Researcher: The target is the ribonuclease P protein component from Micrococcales: MLRGSRDGRRRRRAGTPFLVVHVSVPAVSATDDASSPCPRVGLVVSRAVGNAVVRNRTSRRLRSLVRERLKDLPDGTDLVVRALPPAAAASTQQLAGALDEGLARVMERVA

The starting nanobody, numbered sequentially along its chain, is: QVQLVESGGGLVQPGRSLRLSCAASGYTISTKSMAWYRQAPGKQRELVASISPYLKTKYADSVKGRFTISRDNGKNTVYLQMNSLKPEDTAVYYCNVEGSDYWGQGTQVTVSS

The two are predicted to dock like this:
Amino acid sequence: MLRGSRDGRRRRRAGTPFLVVHVSVPAVSATDDASSPCPRVGLVVSRAVGNAVVRNRTSRRLRSLVRERLKDLPDGTDLVVRALPPAAAASTQQLAGALDEGLARVMERVA
Amino acid sequence: QVQLVESGGGLVQPGRSLRLSCAASGYTISTKSMAWYRQAPGKQRELVASISPYLKTKYADSVKGRFTISRDNGKNTVYLQMNSLKPEDTAVYYCNVEGSDYWGQGTQVTVSS
């Protein structure tokens, strides 16, 4: 769970059938100058998703999909993607669609 | 059948503001990076601003702090708010789907005394 906005950062989350997207961005007055850090990403794949083999595979698939999208995230974005149990059986297309839907929703809300 | 239609251009005095709109039809922009370009007479077309699907923005140095790109995916539309306009901003402004051949017809912006 991301912390609230007491440090000036804006935080939102969006759920999909396969995953939950959490974002935290710098305060609204922040700029995209060269001092802003690159996006930071965490993945959460709990035991509810499956055994270690299933969790490692799910983590690898999500990591790849997130990596492809990092260039489109504003500097200073902290992103956490939590896999839900249905993610284990989801196609790559289903996971990509859910990630894109979740990202679009949270980024619009923090704007 | 993809169409990008720019609007909001005009003749304004230096220091004034304009807001450009680019409405897309036949194409959903929600997952695409969008850009505004401009072309002054006798010059090459140059990038003014771009915006990613997740609201990452880039600006030409000459417009930073004065121009703001935004998008409304519900209206399938991209905007360019142009403040503190200068004569050097005079150009035809074009909307583009980044990485594609999809361009609008352009809208003229003229900044003069």

Modeller: Every structure and every effect on binding here is computed, not measured.

Researcher: The first step is S33→P/S52→K, in the nanobody's CDR1 and CDR2 loops. What happens?

Modeller: It is predicted to be very harmful, so the starting design remains the parent. In the parent, S33 only grazes the target's D72, while S52 lies against that residue and hydrogen bonds to its backbone. The variant has no reliable placement on the target. Lysine may be too long for the serine's spot, or proline may distort CDR1, but the effects cannot be separated.

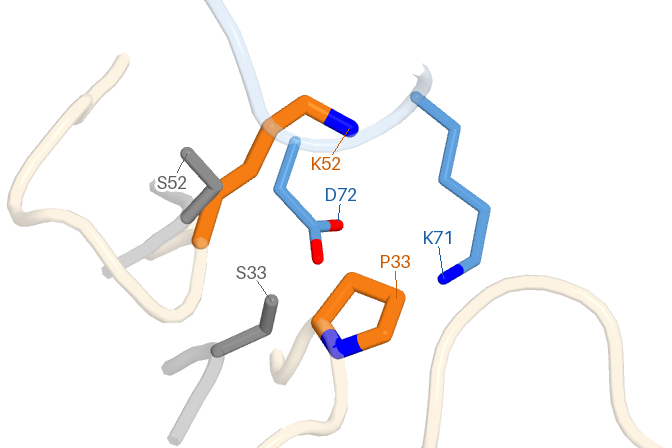
S33→P/S52→K near the target's K71 and D72, with old side chains in gray, new ones in orange and target residues in blue. Only one of the repeated predictions is pictured each time, with dashes for its possible hydrogen bonds; the description keeps to bonds found in a majority of the models.

Researcher: What about S33→M/P53→A?

Modeller: This pair is also predicted to do a lot of harm, and no convincing complex emerges. The parent's P53, in CDR2, rests on the target's D72. Alanine offers less surface and frees a backbone that proline restrains, while methionine adds bulk at position 33. Either could be responsible.

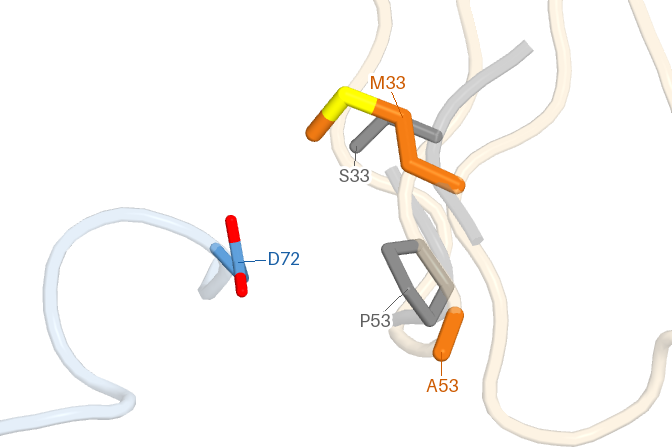
S33→M/P53→A beside the target's D72.

Researcher: And Y54→F/L55→Y, both in CDR2?

Modeller: That is predicted to be very helpful, and it becomes the parent. The nanobody's Y54 sat against the target's D72, L73, L103, A104 and M107, with a hydrogen bond to D100. Phenylalanine gives up that bond but keeps the other contacts, and also packs against D100 and R69. Next door, L55 only brushed the target, whereas Y55 settles onto its M107, E108 and A111, at the end of a helix. The larger ring plausibly covers surface that leucine could hardly reach, though the gain belongs to the pair.

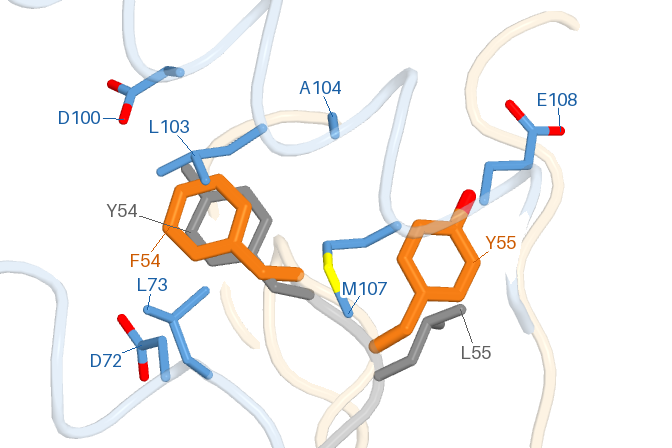
Y54→F/L55→Y with the target's D72, L73, D100, L103, A104, M107 and E108.

Researcher: How does K56→W fare on that parent?

Modeller: The prediction is that it is severely harmful, leaving no dependable pose. The parent's K56, also in CDR2, lies along the target's D72, L73 and P74 and hydrogen bonds to the backbone of K71. A slender, flexible chain with a positive tip suits this acidic stretch of the target, and a rigid, uncharged indole probably cannot follow the same path.

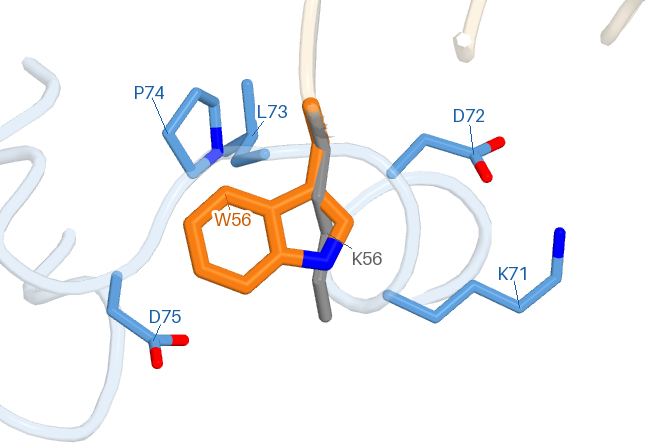
K56→W, laid onto the parent's pose, beside the target's K71, D72, L73, P74 and D75.

Researcher: What does Y55→W do?

Modeller: It is predicted to be helpful, and it is carried forward. W55 keeps the tyrosine's contacts with the target's M107, E108 and A111 and extends to A104. The nanobody's F54 loses its contact with M107, but the design still comes out ahead. I infer that the broader ring covers more of this largely nonpolar helix face.

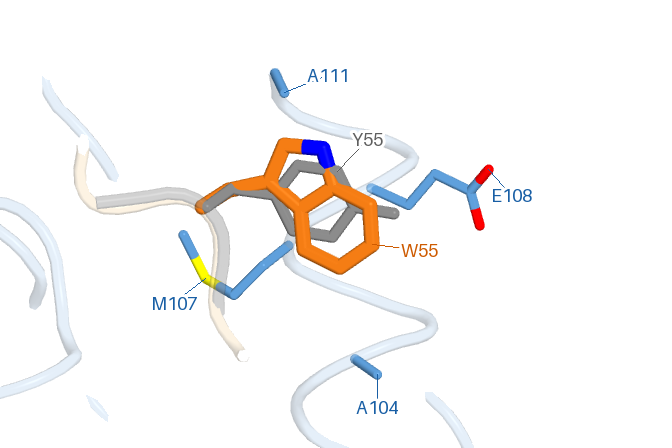
Y55→W against the target's A104, M107, E108 and A111.

Researcher: With W55 in place, what about F54→E/K56→M?

Modeller: Together they are predicted to be very harmful, and the nanobody no longer finds a clear position. The parent's F54 packs against the target's R69, D72, L73, D100 and L103, so glutamate would bring a negative charge among two leucines and two aspartates. Methionine keeps a slim chain at 56 but lacks lysine's charged, hydrogen-bonding tip. This step alone cannot apportion the damage.

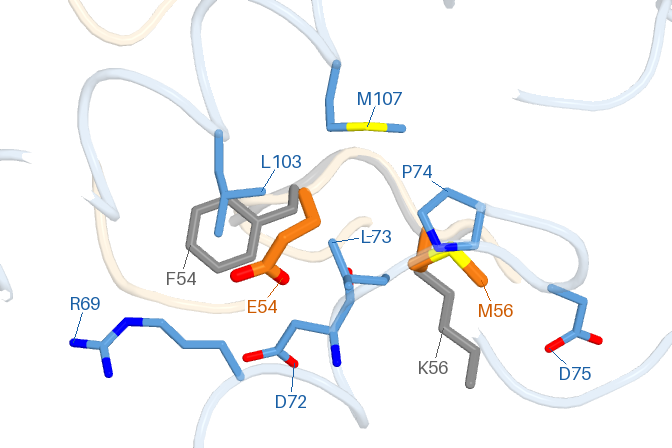
F54→E/K56→M, laid onto the parent's pose, with the target's R69, D72, L73, P74, D75, L103 and M107.

Researcher: And T31→A/F54→S?

Modeller: Again the predicted effect is strongly harmful, with no trustworthy pose. The nanobody's T31, in CDR1, makes only glancing contact with the target's D100, while serine at 54 removes a whole ring from between L73 and L103 of the target. The lost ring is the likelier cause, though that is an inference from a paired edit.

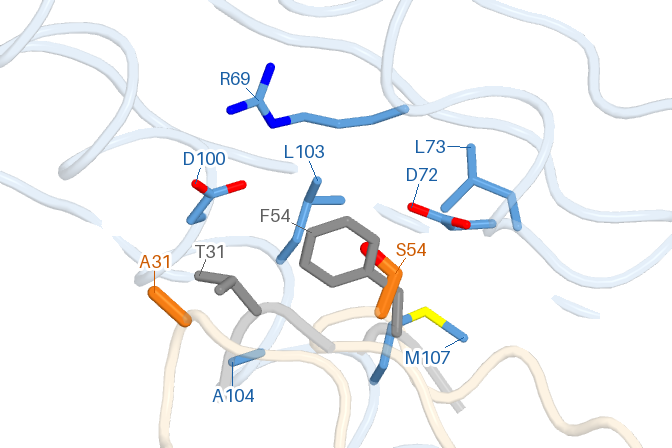
T31→A/F54→S near the target's R69, D72, L73, D100, L103, A104 and M107.

Researcher: What does F54→E do by itself?

Modeller: Alone, it is predicted to be very harmful, and the placement again becomes uncertain. So this edit is enough for a large loss even with the nanobody's K56 intact. Glutamate might seem a partner for the target's R69, but lost nonpolar packing and repulsion from D72 and D100 presumably outweigh any attraction.

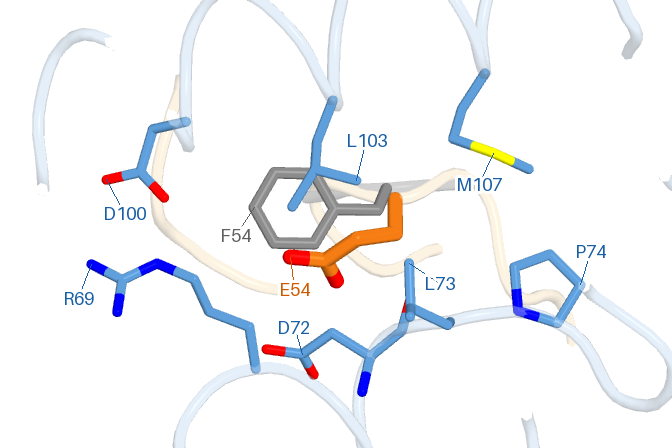
F54→E, laid onto the parent's pose, with the target's R69, D72, L73, P74, D100, L103 and M107.

Researcher: How about P53→V/F54→V?

Modeller: That is predicted to be highly harmful too, with no well-defined complex. Both new side chains are nonpolar, so that property alone does not preserve the interface. Valine may be too short to reach the target's L73 and L103 as F54 does, and replacing P53 may loosen the loop where it meets D72.

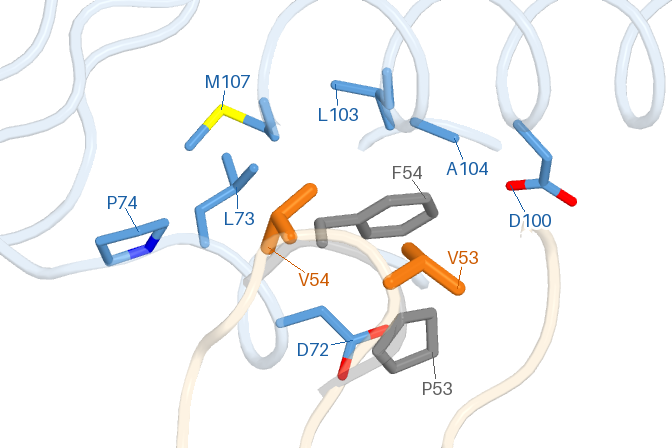
P53→V/F54→V with the target's D72, L73, P74, D100, L103, A104 and M107.

Researcher: What comes of F54→N/W55→G?

Modeller: A very harmful effect is predicted, and no credible pose remains. The parent's two rings cover the target from L73 and L103 across to M107 and A111. Asparagine is small and polar, and glycine has no side chain, so little is likely left to cover that surface.

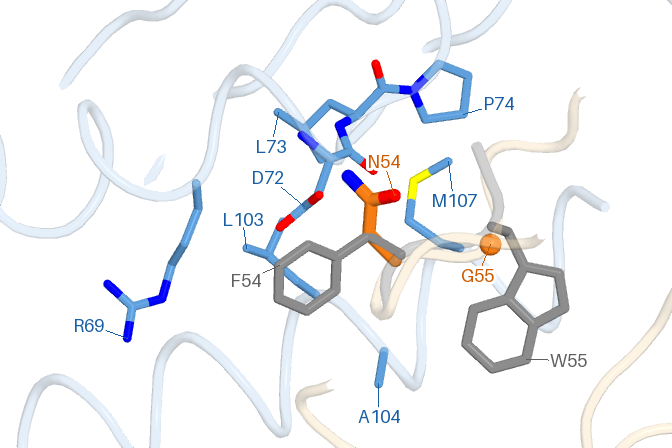
F54→N/W55→G, laid onto the parent's pose, with the target's R69, D72, L73, P74, L103, A104 and M107.

Researcher: And K56→W, now that the parent carries W55?

Modeller: As before, it is predicted to be severely harmful, and the docking is unreliable. The parent's K56 still runs along the target's D72 to P74 and bonds to the K71 backbone. Tryptophan's effect thus depends on its site: it appears to suit the helix face opposite position 55, but not the stretch opposite 56.

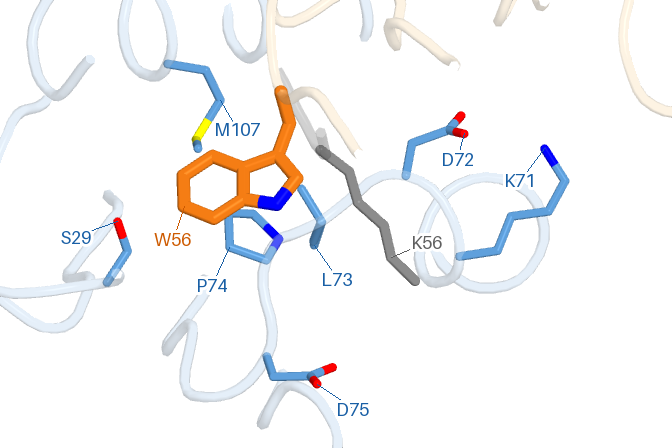
K56→W with the target's K71, D72, L73, P74, D75 and M107.

Researcher: What about F54→W?

Modeller: It is predicted to be harmful, though less so than the other replacements of F54. W54 still packs against the target's D72, L73, D100 and L103, and trades R69 for A104. An aromatic ring seems to preserve the pose, but the larger indole may fit less neatly. The parent keeps phenylalanine.

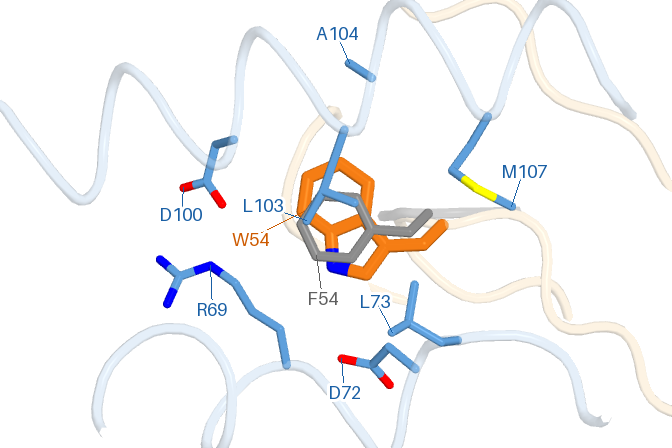
F54→W among the target's R69, D72, L73, D100, L103, A104 and M107.

Researcher: How does S52→H/P53→R turn out?

Modeller: The pair is predicted to be very harmful. R53 forms salt bridges with the target's D72 and D100, but also comes close to its positively charged R69. H52 still touches D72 but lacks the serine's hydrogen bond to that backbone. The nanobody's K56 also exchanges its bond to the target's K71 for a backbone-to-backbone bond with D72. The salt bridges apparently do not make up for the nearby like charge, the altered hydrogen bonds or the loss of proline's rigidity.

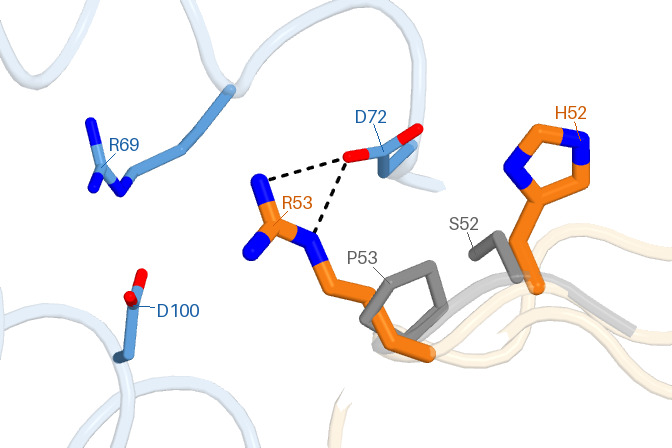
S52→H/P53→R with the target's R69, D72 and D100.

Researcher: And F54→N/W55→K?

Modeller: This is predicted to be strongly harmful, without a settled pose. Lysine at 55 could in principle pair with the target's E108, but it would be a poor substitute for a broad ring over A104, M107 and A111. With F54 also gone, its own effect is unknown.

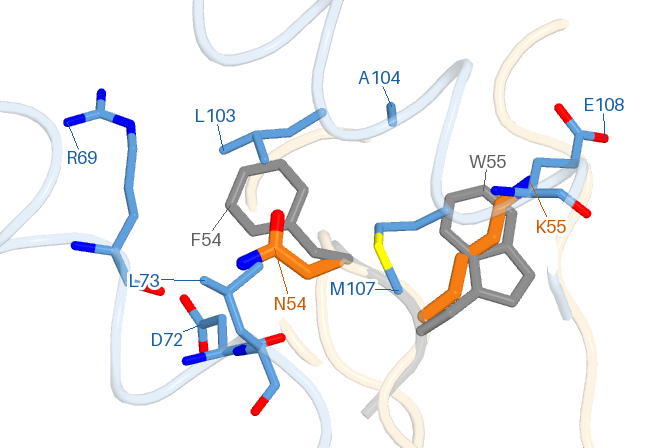
F54→N/W55→K, laid onto the parent's pose, with the target's R69, D72, L73, L103, A104, M107 and E108.

Researcher: What happens with S33→I/K56→H?

Modeller: It is predicted to be very harmful, and the contacts do not explain why. I33 skims the target's D72 just as serine did. H56 keeps lysine's packing and its bond to the K71 backbone, and adds one to the backbone of the target's L73. Histidine is mostly uncharged, which might matter here, but isoleucine could also be the cause.

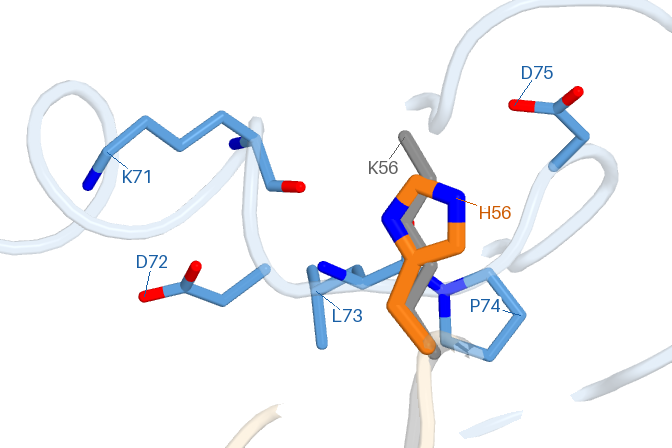
K56→H beside the target's K71, D72, L73, P74 and D75.

Researcher: And S33→Y/K56→R?

Modeller: The prediction is harmful, though milder than for the previous pair. Y33 packs against the target's D72 and hydrogen bonds to it. R56 keeps the packing along D72 to P74 and gains a salt bridge with the target's D75. However, the bond to the K71 backbone disappears, and the nanobody's P53 loses contact with D72. The new contacts may come at the expense of the loop's original fit.

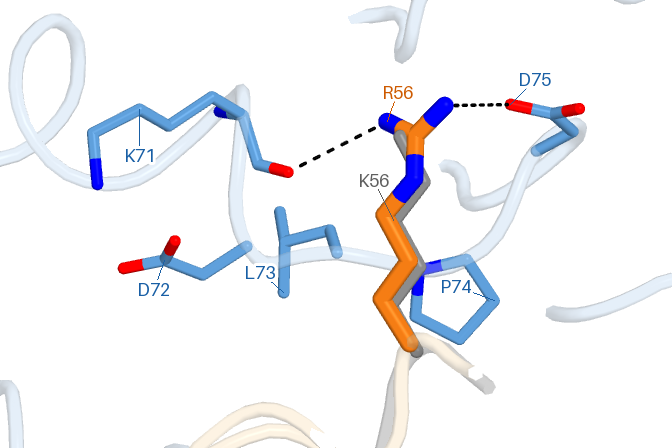
K56→R beside the target's K71, D72, L73, P74 and D75.

Researcher: What does K56→E do?

Modeller: Reversing the charge is predicted to be very harmful. E56 still lies against the target's D72 and L73, but loses P74 and the bond to the K71 backbone. Its carboxylate cannot donate a hydrogen bond to a backbone carbonyl, and it is probably repelled by the target's D72 and D75.

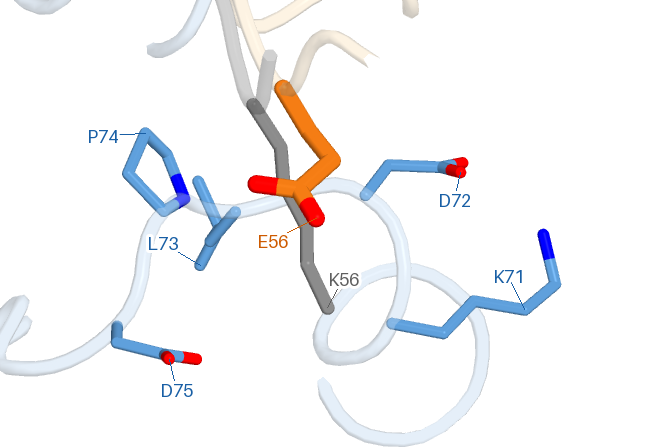
K56→E beside the target's K71, D72, L73, P74 and D75.

Researcher: Which design is best overall?

Modeller: The one carrying Y54→F/L55→W. Its modelled interface is confident, and it is predicted to bind far better than the starting nanobody.

Its sequence is: QVQLVESGGGLVQPGRSLRLSCAASGYTISTKSMAWYRQAPGKQRELVASISPFWKTKYADSVKGRFTISRDNGKNTVYLQMNSLKPEDTAVYYCNVEGSDYWGQGTQVTVSS

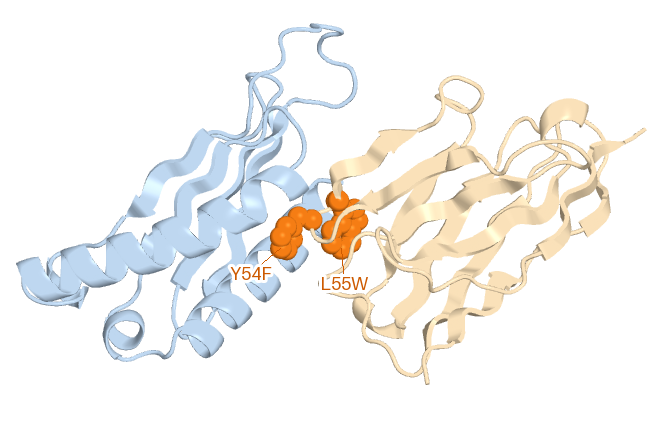
The whole final complex, with the target in pale blue, the nanobody in pale orange and the side chains that differ from the start as orange spheres.

Researcher: So what does this target want from a binder?

Modeller: The predictions favor an interface carried by the nanobody's CDR2, positions 52 to 56. At 54 they favor phenylalanine, against the target's L73 and L103 and the flanking R69, D72 and D100. Tryptophan does less well there, and every design with a small, polar or acidic replacement fares far worse. At 55 they favor a broad aromatic ring, tryptophan over tyrosine, across the target's A104, M107, E108 and A111. At 56 they favor lysine, lying along the target's D72 to P74 and bonding to the K71 backbone, and they disfavor tryptophan or a negative charge.

They also favor keeping the nanobody's compact S52 and P53 against the target's D72, and leaving S33 small, although those positions change only in paired edits. Avoid trading this close fit for extra salt bridges or hydrogen bonds, since the variants that gain them here are still predicted to bind less well.